User: The target is a SecDF P1 head subdomain domain-containing protein from Pelagibacterium, and the binder is an antibody Fv, numbered sequentially along each chain.

Target: MRKIVFSLVLGLWASMGFATASAAETLVLDIEEAAMAVDGQTGRPVLDIRLEAGSAKTFGDLTVRHLSEVLDVVLDGKILTSPRVQSPILEGSLRITGDFSEAEVEAMAERIASGATFEVRTGTP

Starting design: VH: EVQLQESGPGLVKPGGSLSLSCAASGFTFSSTRMSWVRQTPERGLEWVAYIKPDGKPKYAPSTVKGRFTVSRDNAKNTLYLQMNSLTSEDTAVYYCAAGKRISSHGLKYWGQGTLVTVSS VL: DIQMTQSPASLSASVGDRVTITCRASENISNYLAWYQQKPGKSPKLLVYNAYKLQEGVPSRFSGSGSGTDFSLTISSLQPEDFATYYCQHHFFGSLTFGSGTKLEIK

The two are predicted to dock like this:
């Protein structure tokens, strides 16, 4: 007979459903490559990003610390999207989706390739 | 007018070293990703390496790992390829190429190519 | 490594023909594919990027299509200057691989 570990886990799950604030963080990401693609499932334009190895590690660690929290994805000070972290992102690859045209996504990729600041922000109130 | 010109042809014995250069003009070299691509009749076109404007390189994993070093001098608009421990498999025409800032947009500009022969 | 299988290896055709050359990737590469033309003794020339976008200055008789793993280059009405070798090439996040080429010859 297993201990009451499942009961404690369920109780912790319910308790963890209430707000547990993490410290606010801003992380500037060093980008290896960015490009426009067309998603094969949706047919919509997307921005594909591969992080440099150092940023892949620090971003992965950040997503572990901020699991279930909103993450603002910011390009040149503008929020592109604010997804909730559903699972850790450890592989250093991001696909940014939204209501964007191909031209808009191409412009985002060009901005990143020319050295625009790409960062993520956490820690809402 | 964009121009890319590789250094002249080279003949090297197996195990030797050779340095290639590529002089660039007609575009903003310091903001452009630069690439080396080589070609043989048997293997066709084969990517060797690229280098980003900031000097960060990437290498083809199976062919050149650890033997080749790509570098750039943005003040001189020059791309370099240092090739060490050469074998007959490295005999090829070597091209200097420049793409757009986004790598998936392909290689728009190419040099004329320079022959490297690795032979006893 | 992603392998690019290009077919046919060679093709004979007449001026005015419609020609289609194919390229298959071993993995899904989205639309990260380019097409190049190379004439004997010359450097490659970019024709198409992102699978379907025509490079500036390339004649409109050239078109690219496909996504994922299966890609095509079509020449709608072959001209004398189109006899060359054609290469596909993918760029998938720090990896570049060319196809083996398709030699297009005059019939």
């Amino acid at each position: 007979m297993r201990k009451i570990v499942f009961s404690l886990v369920l109780g912790l799950w319910a308790s963890m459903g209430f707000a547990t604030a993490s410290a606010a963080e801003t992380l500037v990401l060093d980008i290896e490559e960015a490009a426009m693609a067309v998603d094969g499932q949706t047919g919509r334009p997307v921005l594909d990003i591969r992080l440099e190895a150092g940023s892949a590690k620090t971003f992965g660690d950040l997503t572990v610390r901020h699991l279930s929290e909103v993450l603002d994805v910011v390009l040149d000070g503008k929020i592109l999207t604010s997804p909730r972290v559903q699972s850790p992102i450890l592989e250093g690859s991001l696909r940014i989706t939204g209501d964007f045209s191909e031209a808009e996504v191409e412009a985002m990729a060009e901005r990143i390739a020319s050295g625009a600041t790409f960062e993520v922000r956490t820690g809402t109130p | 007018e964009v121009q890319l010109q590789e250094s002249g042809p080279g003949l090297v014995k197996p195990g030797g070293s050779l340095s290639l250069s590529c002089a660039a003009s007609g575009f903003t070299f310091s903001s452009t990703r630069m690439s080396w691509v080589r070609q043989t009749p048997e293997r066709g076109l084969e990517w060797v390496a690229y280098i980003k404007p900031d000097g960060k390189p990437k290498y083809a994993p199976s062919t050149v790992k650890g033997r080749f070093t790509v570098s750039r001098d943005n003040a001189k608009n020059t791309l370099y390829l240092q090739m060490n421990s050469l074998t007959s498999e490295d005999t090829a025409v070597y091209y200097c190429a420049a793409g757009k800032r986004i790598s998936s947009h392909g290689l728009k500009y190419w040099g004329q190519g320079t022959l490297v022969t690795v032979s006893s | 490594d992603i392998q690019m299988t290009q077919s046919p290896a060679s093709l004979s055709a007449s001026v005015g023909d419609r020609v289609t050359i194919t390229c298959r990737a071993s993995e899904n590469i989205s639309n990260y594919l380019a097409w190049y033309q190379q004439k004997p003794g010359k450097s490659p020339k970019l024709l198409v990027y992102n699978a379907y976008k025509l490079q500036e200055g390339v004649p409109s008789r050239f078109s690219g299509s496909g996504s994922g793993t299966d890609f095509s280059l079509t020449i709608s009405s072959l001209q004398p200057e189109d006899f060359a070798t054609y290469y596909c090439q993918h760029h998938f996040f720090g990896s570049l691989t060319f196809g083996s080429g398709t030699k297009l010859e005059i019939k």

How does the binder sit?

Expert: Every structure and binding effect here is predicted from modelled interfaces, not measured. The binder covers a largely acidic surface of strands and helices. VH R33, K52, K56 and K58 form salt bridges with target E33, E52, D30 and E32, respectively. In CDR-H3, VH R101 pairs with target E110, while VH I102 lies between target A35 on a strand and A109 on a helix. VL Y32 covers target A35 and A37, and VL CDR-L2 reaches helical target residues E102 and E106.

User: Could VH S103K give the binder a tighter hold on the target?

Expert: No, the predicted hold is far looser. The CDR-H3 serine hydrogen-bonds to target E33, but with lysine no reliable binding arrangement emerges. Despite its complementary charge, lysine may be too long for this spot.

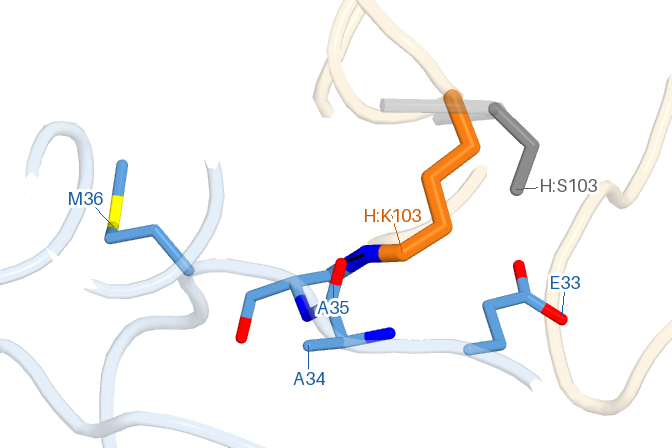
VH S103K near target E33, A34 and A35, with the old side chain gray, the new one orange and target residues blue. In every panel, a dashed line is a polar contact in that particular model; the text goes by what most predictions agree on, which may be fewer bonds.

User: Rank VH I102V against the baseline: which binds more strongly?

Expert: Neither; they look equivalent in the predictions, so the baseline stays. Valine keeps isoleucine's contacts with target A35, A109 and E110, suggesting the extra carbon contributes little.

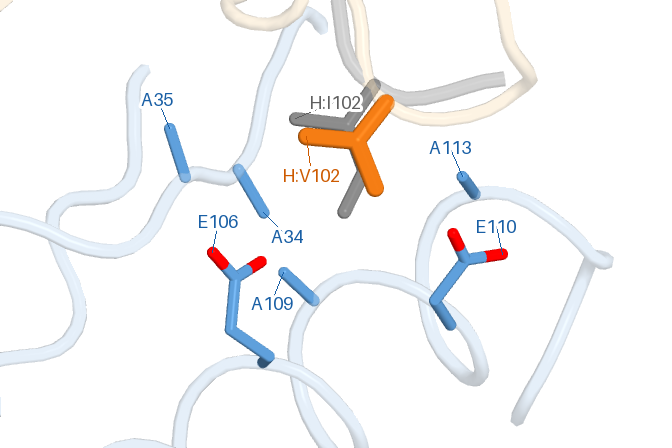
VH I102V near target A35, A109 and E110.

User: How does VL Y32N change affinity?

Expert: The model says it probably lowers it. The CDR-L1 tyrosine rests against target A35, A37 and D48 and hydrogen-bonds to D48, whereas asparagine only grazes M36 and D48. New contacts elsewhere with target A34 and V38 apparently cannot replace a broad ring over the small alanines.

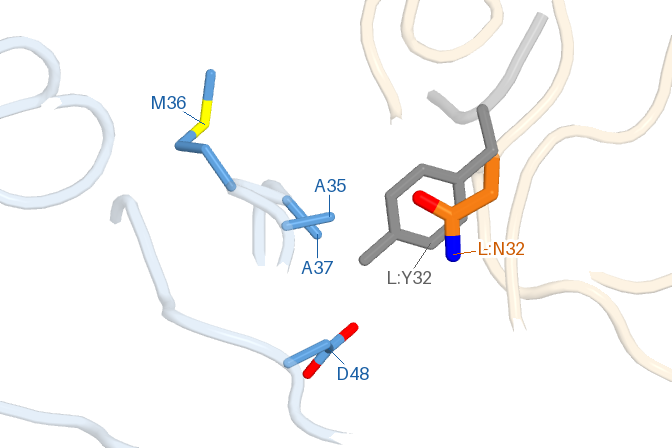
VL Y32N near target A35, A37 and D48.

User: What's the binding outcome of VH I102N with VL Y32F and F93D?

Expert: No meaningful shift is predicted, and the baseline stands. The binder repositions, with VH N102 making a backbone hydrogen bond to target A113. VL F32 still touches target A35 and D48 but loses the hydrogen bond. In CDR-L3, VL D93 merely brushes target R50, giving up phenylalanine's packing and backbone bond. Gains elsewhere, including a salt bridge from VH K52 to target E32, may offset the losses.

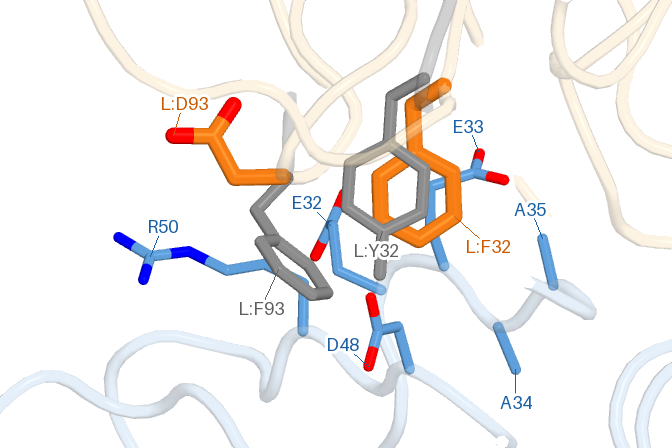
VL Y32F and F93D near target A35, D48 and R50, with the old binder overlaid on the new pose.

User: What's the likely effect of VH R101K with VL Y32W and Y52W?

Expert: Likely a large loss in predicted binding, with no dependable pose. The edits disturb VH R101's salt bridge to target E110 and the tyrosines' hydrogen bonds to target D48 and E102. Tryptophan is bulkier and lacks the hydroxyl, but no single edit can be blamed.

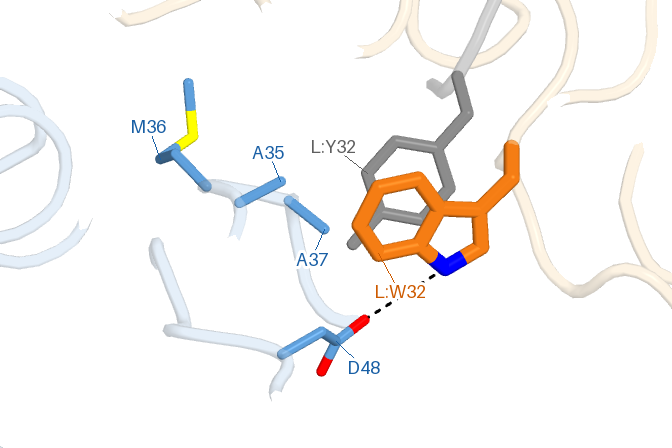
VL Y32W near target A35, A37 and D48.

User: Could VL N31R tighten the hold?

Expert: No, the modelled hold is looser. The CDR-L1 asparagine sits against target A37, while arginine finds no lasting partner. VL Y52 also loses its hydrogen bond to target E102. Added positive charge seems unhelpful without an acid to pair with.

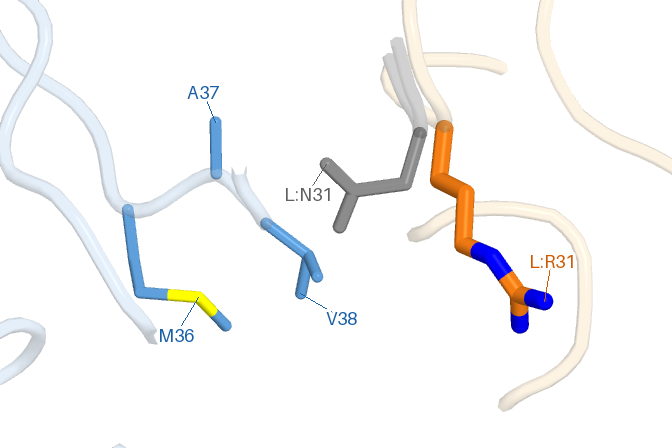
VL N31R near target M36, A37 and V38.

User: Rank VH R101S, S103E and S104L together against the baseline.

Expert: The baseline is predicted to bind far more strongly, and the variant has no convincing placement. It removes the arginine that pairs with target E110, puts an acid beside target E33, and enlarges a residue that skims target A35. Repulsion and crowding are plausible, though the trial cannot separate them.

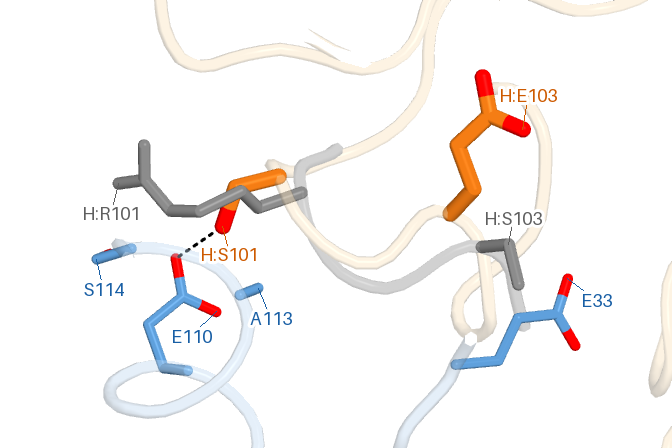
VH R101S and S103E near target E33, E110, A113 and S114.

User: How do VH T32Y, K58R and I102V together change affinity?

Expert: They probably raise it, according to the model, and become the baseline. VH position 32, in CDR-H1, has no stable target contact before or after. VH R58, in CDR-H2, keeps the salt bridge to target E32, and VH V102 retains target A35 and A109 but not E110. VL Y52 gains contact with target V38. Since I102V alone is neutral, the other edits or the combination presumably matter, but the contacts don't show how.

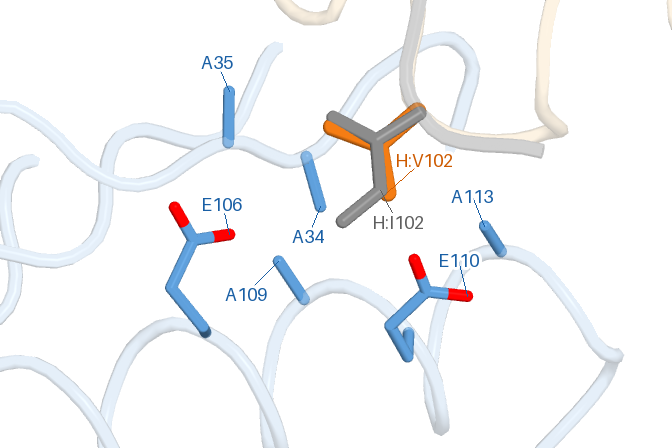
VH I102V near target A35, A109 and E110.

User: What's the binding outcome of VH V102L with VL Y32F and F93A?

Expert: A large predicted reduction. The binder shifts, and VH L102 trades target A35 and A109 for I31, E33, A34 and A113. VL F32 cannot hydrogen-bond to target D48, and VL A93 keeps little contact with target R50. VH R33 and Y50 both lose their bonds to target E33, so the shift seems to disrupt the polar network.

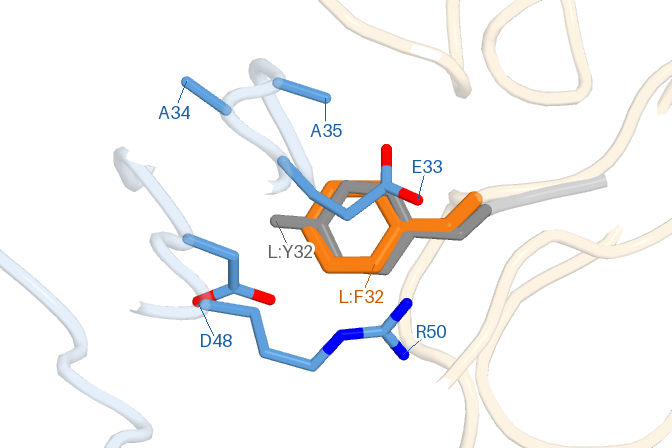
VL Y32F near target A35, D48 and R50, with the old binder overlaid on the new pose.

User: What's the likely effect of VL Y32G and Y52A?

Expert: Likely a large loss in modelled binding. Neither small residue keeps a consistent contact, so the packing on target A35, A37 and V38 and the hydrogen bonds to D48 and E102 disappear. VL K53's salt bridge to target E106 goes too, suggesting the rings help seat VL.

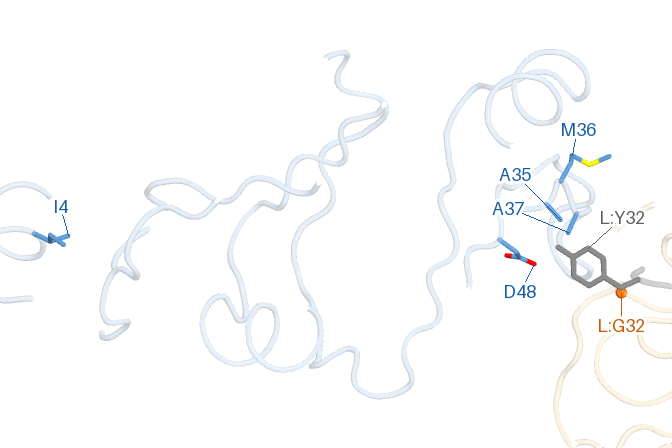
VL Y32G near target A35, A37 and D48.

User: Could VH S103A with VL H91N give a tighter hold?

Expert: Yes, a tighter hold is predicted, and both join the baseline. Alanine gives up serine's hydrogen bond to target E33 and only just reaches it. VL position 91, in CDR-L3, has no persistent target contact either way, and VL F93 loses its backbone bond to target R50. The contacts don't explain the gain, but the serine's bond appears dispensable.

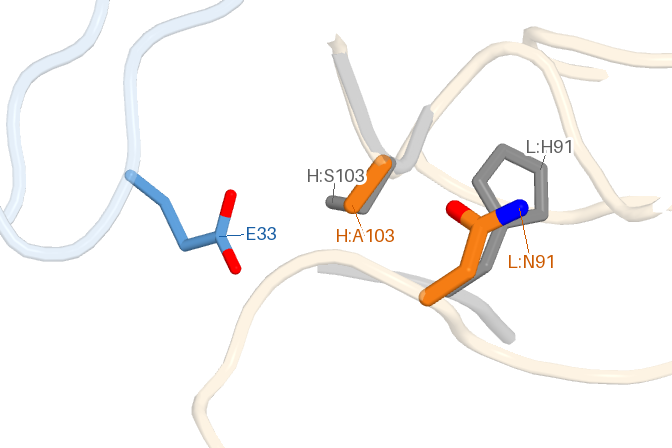
VH S103A and VL H91N with target E33.

User: Rank VH R58K and A103S with VL Y32F against the baseline.

Expert: Their predicted binding looks equivalent, so the baseline is kept. VH K58 holds target E32 but loses the salt bridge arginine now makes to E52, and sits near the like-charged target R50. VH S103 regains its bond to target E33. VL F32 keeps most of the packing without tyrosine's hydrogen bonds to target D48 and the A35 backbone, hinting that the ring matters more than the hydroxyl.

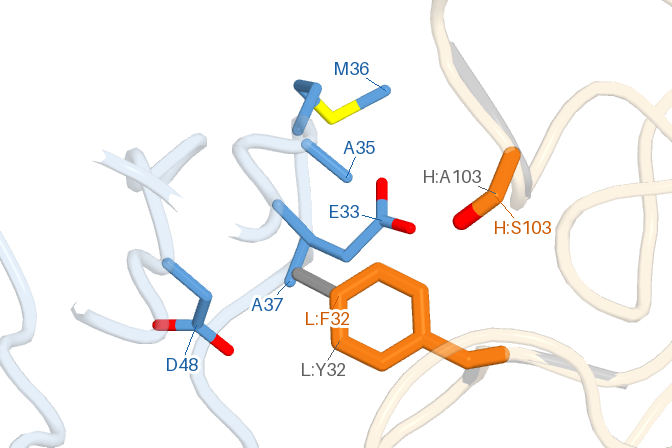
VL Y32F and VH A103S near target E33, A35, A37 and D48.

User: How do VH A103Y and VL S30T change affinity?

Expert: They probably lower it, in the model. VH Y103 spreads over target E33, A34 and A35, while VL F92 loses contact with E33 and A34, perhaps crowded out. In CDR-L1, threonine forfeits VL S30's hydrogen bond to target R95, and VH R58 loses its bridge to target E52. Either edit could be responsible.

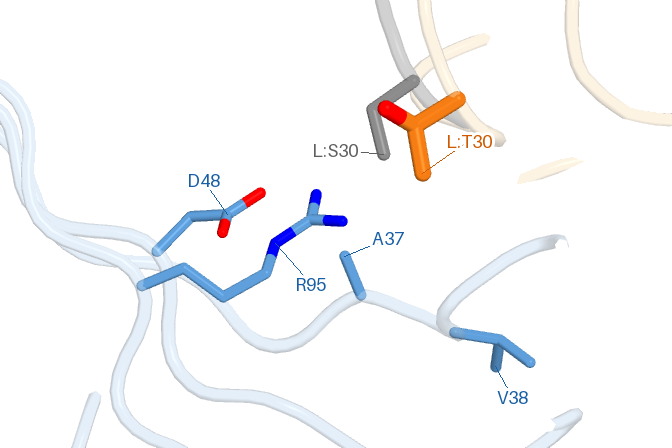
VL S30T near target A37, V38 and R95.

User: What's the binding outcome of VL S95T?

Expert: A predicted improvement, which becomes the baseline. Neither residue at this CDR-L3 position maintains a target contact, but VL F92 gains a backbone hydrogen bond to target R50. The branched threonine may help indirectly by shaping the loop.

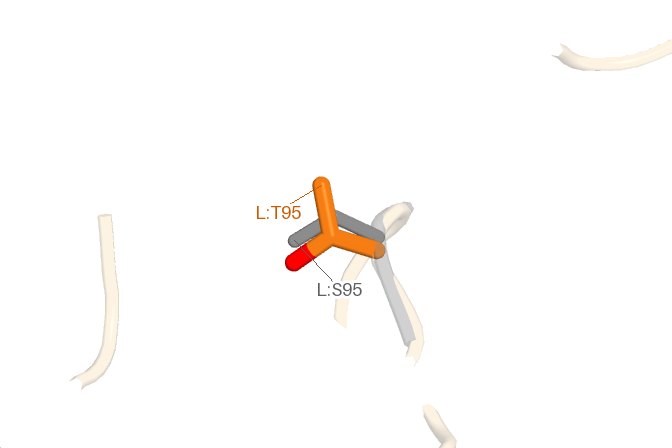
VL S95T, with no target residue close enough to be drawn.

User: What's the likely effect of VH R33V with VL N50R and Y52N?

Expert: Likely a large loss in computed binding, with no trustworthy pose. Valine cannot form VH R33's salt bridge to target E33. In CDR-L2, a long arginine replaces an asparagine that lightly touches target M36 and E106, and the tyrosine engaging target V38 and E102 is removed. Their separate shares are unknown.

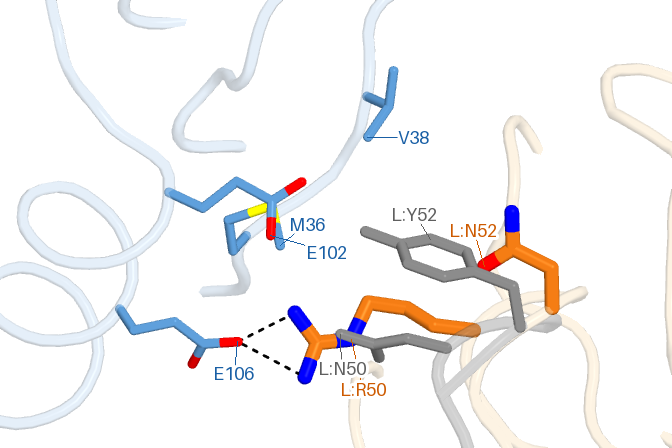
VL N50R and Y52N near target M36, V38, E102 and E106.

User: Which design is best overall?

Expert: The one carrying VH T32Y, K58R, I102V and S103A with VL H91N and S95T. Its modelled interface is confident, and it is predicted to bind far better than the start.

Final design: VH: EVQLQESGPGLVKPGGSLSLSCAASGFTFSSYRMSWVRQTPERGLEWVAYIKPDGKPRYAPSTVKGRFTVSRDNAKNTLYLQMNSLTSEDTAVYYCAAGKRVASHGLKYWGQGTLVTVSS VL: DIQMTQSPASLSASVGDRVTITCRASENISNYLAWYQQKPGKSPKLLVYNAYKLQEGVPSRFSGSGSGTDFSLTISSLQPEDFATYYCQHNFFGTLTFGSGTKLEIK

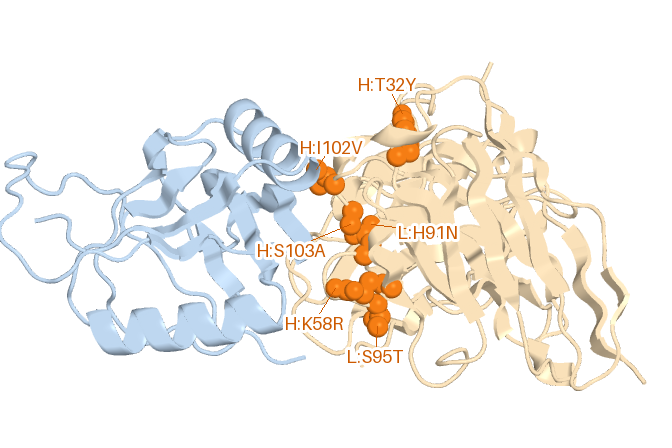
The whole final complex, target pale blue and binder pale orange, with side chains that differ from the start as orange spheres.

User: What does this target want from a binder?

Expert: The predictions favor basic residues placed against its acids: VH R33 at target E33, VH K56 and R58 around E32 and E52, and VL K53 at E106. They favor aromatic rings over the strands, with VL Y32 on target A35, A37 and D48, VL Y52 on V38 and E102, and VL F92 spanning E33 to R50. In CDR-H3, valine or isoleucine at VH 102 suits target A35 and A109, beside VH R101 on A113 and S114, and VH 103 does best with alanine or serine. Residues without target contacts, such as VL T95, can help too.

The predictions disfavor long or bulky side chains at VH 103, arginine at VL 31 and small replacements at VL 32. Removing VH R33, VH R101 or VL Y52 also looks risky, though that evidence comes only from combined edits.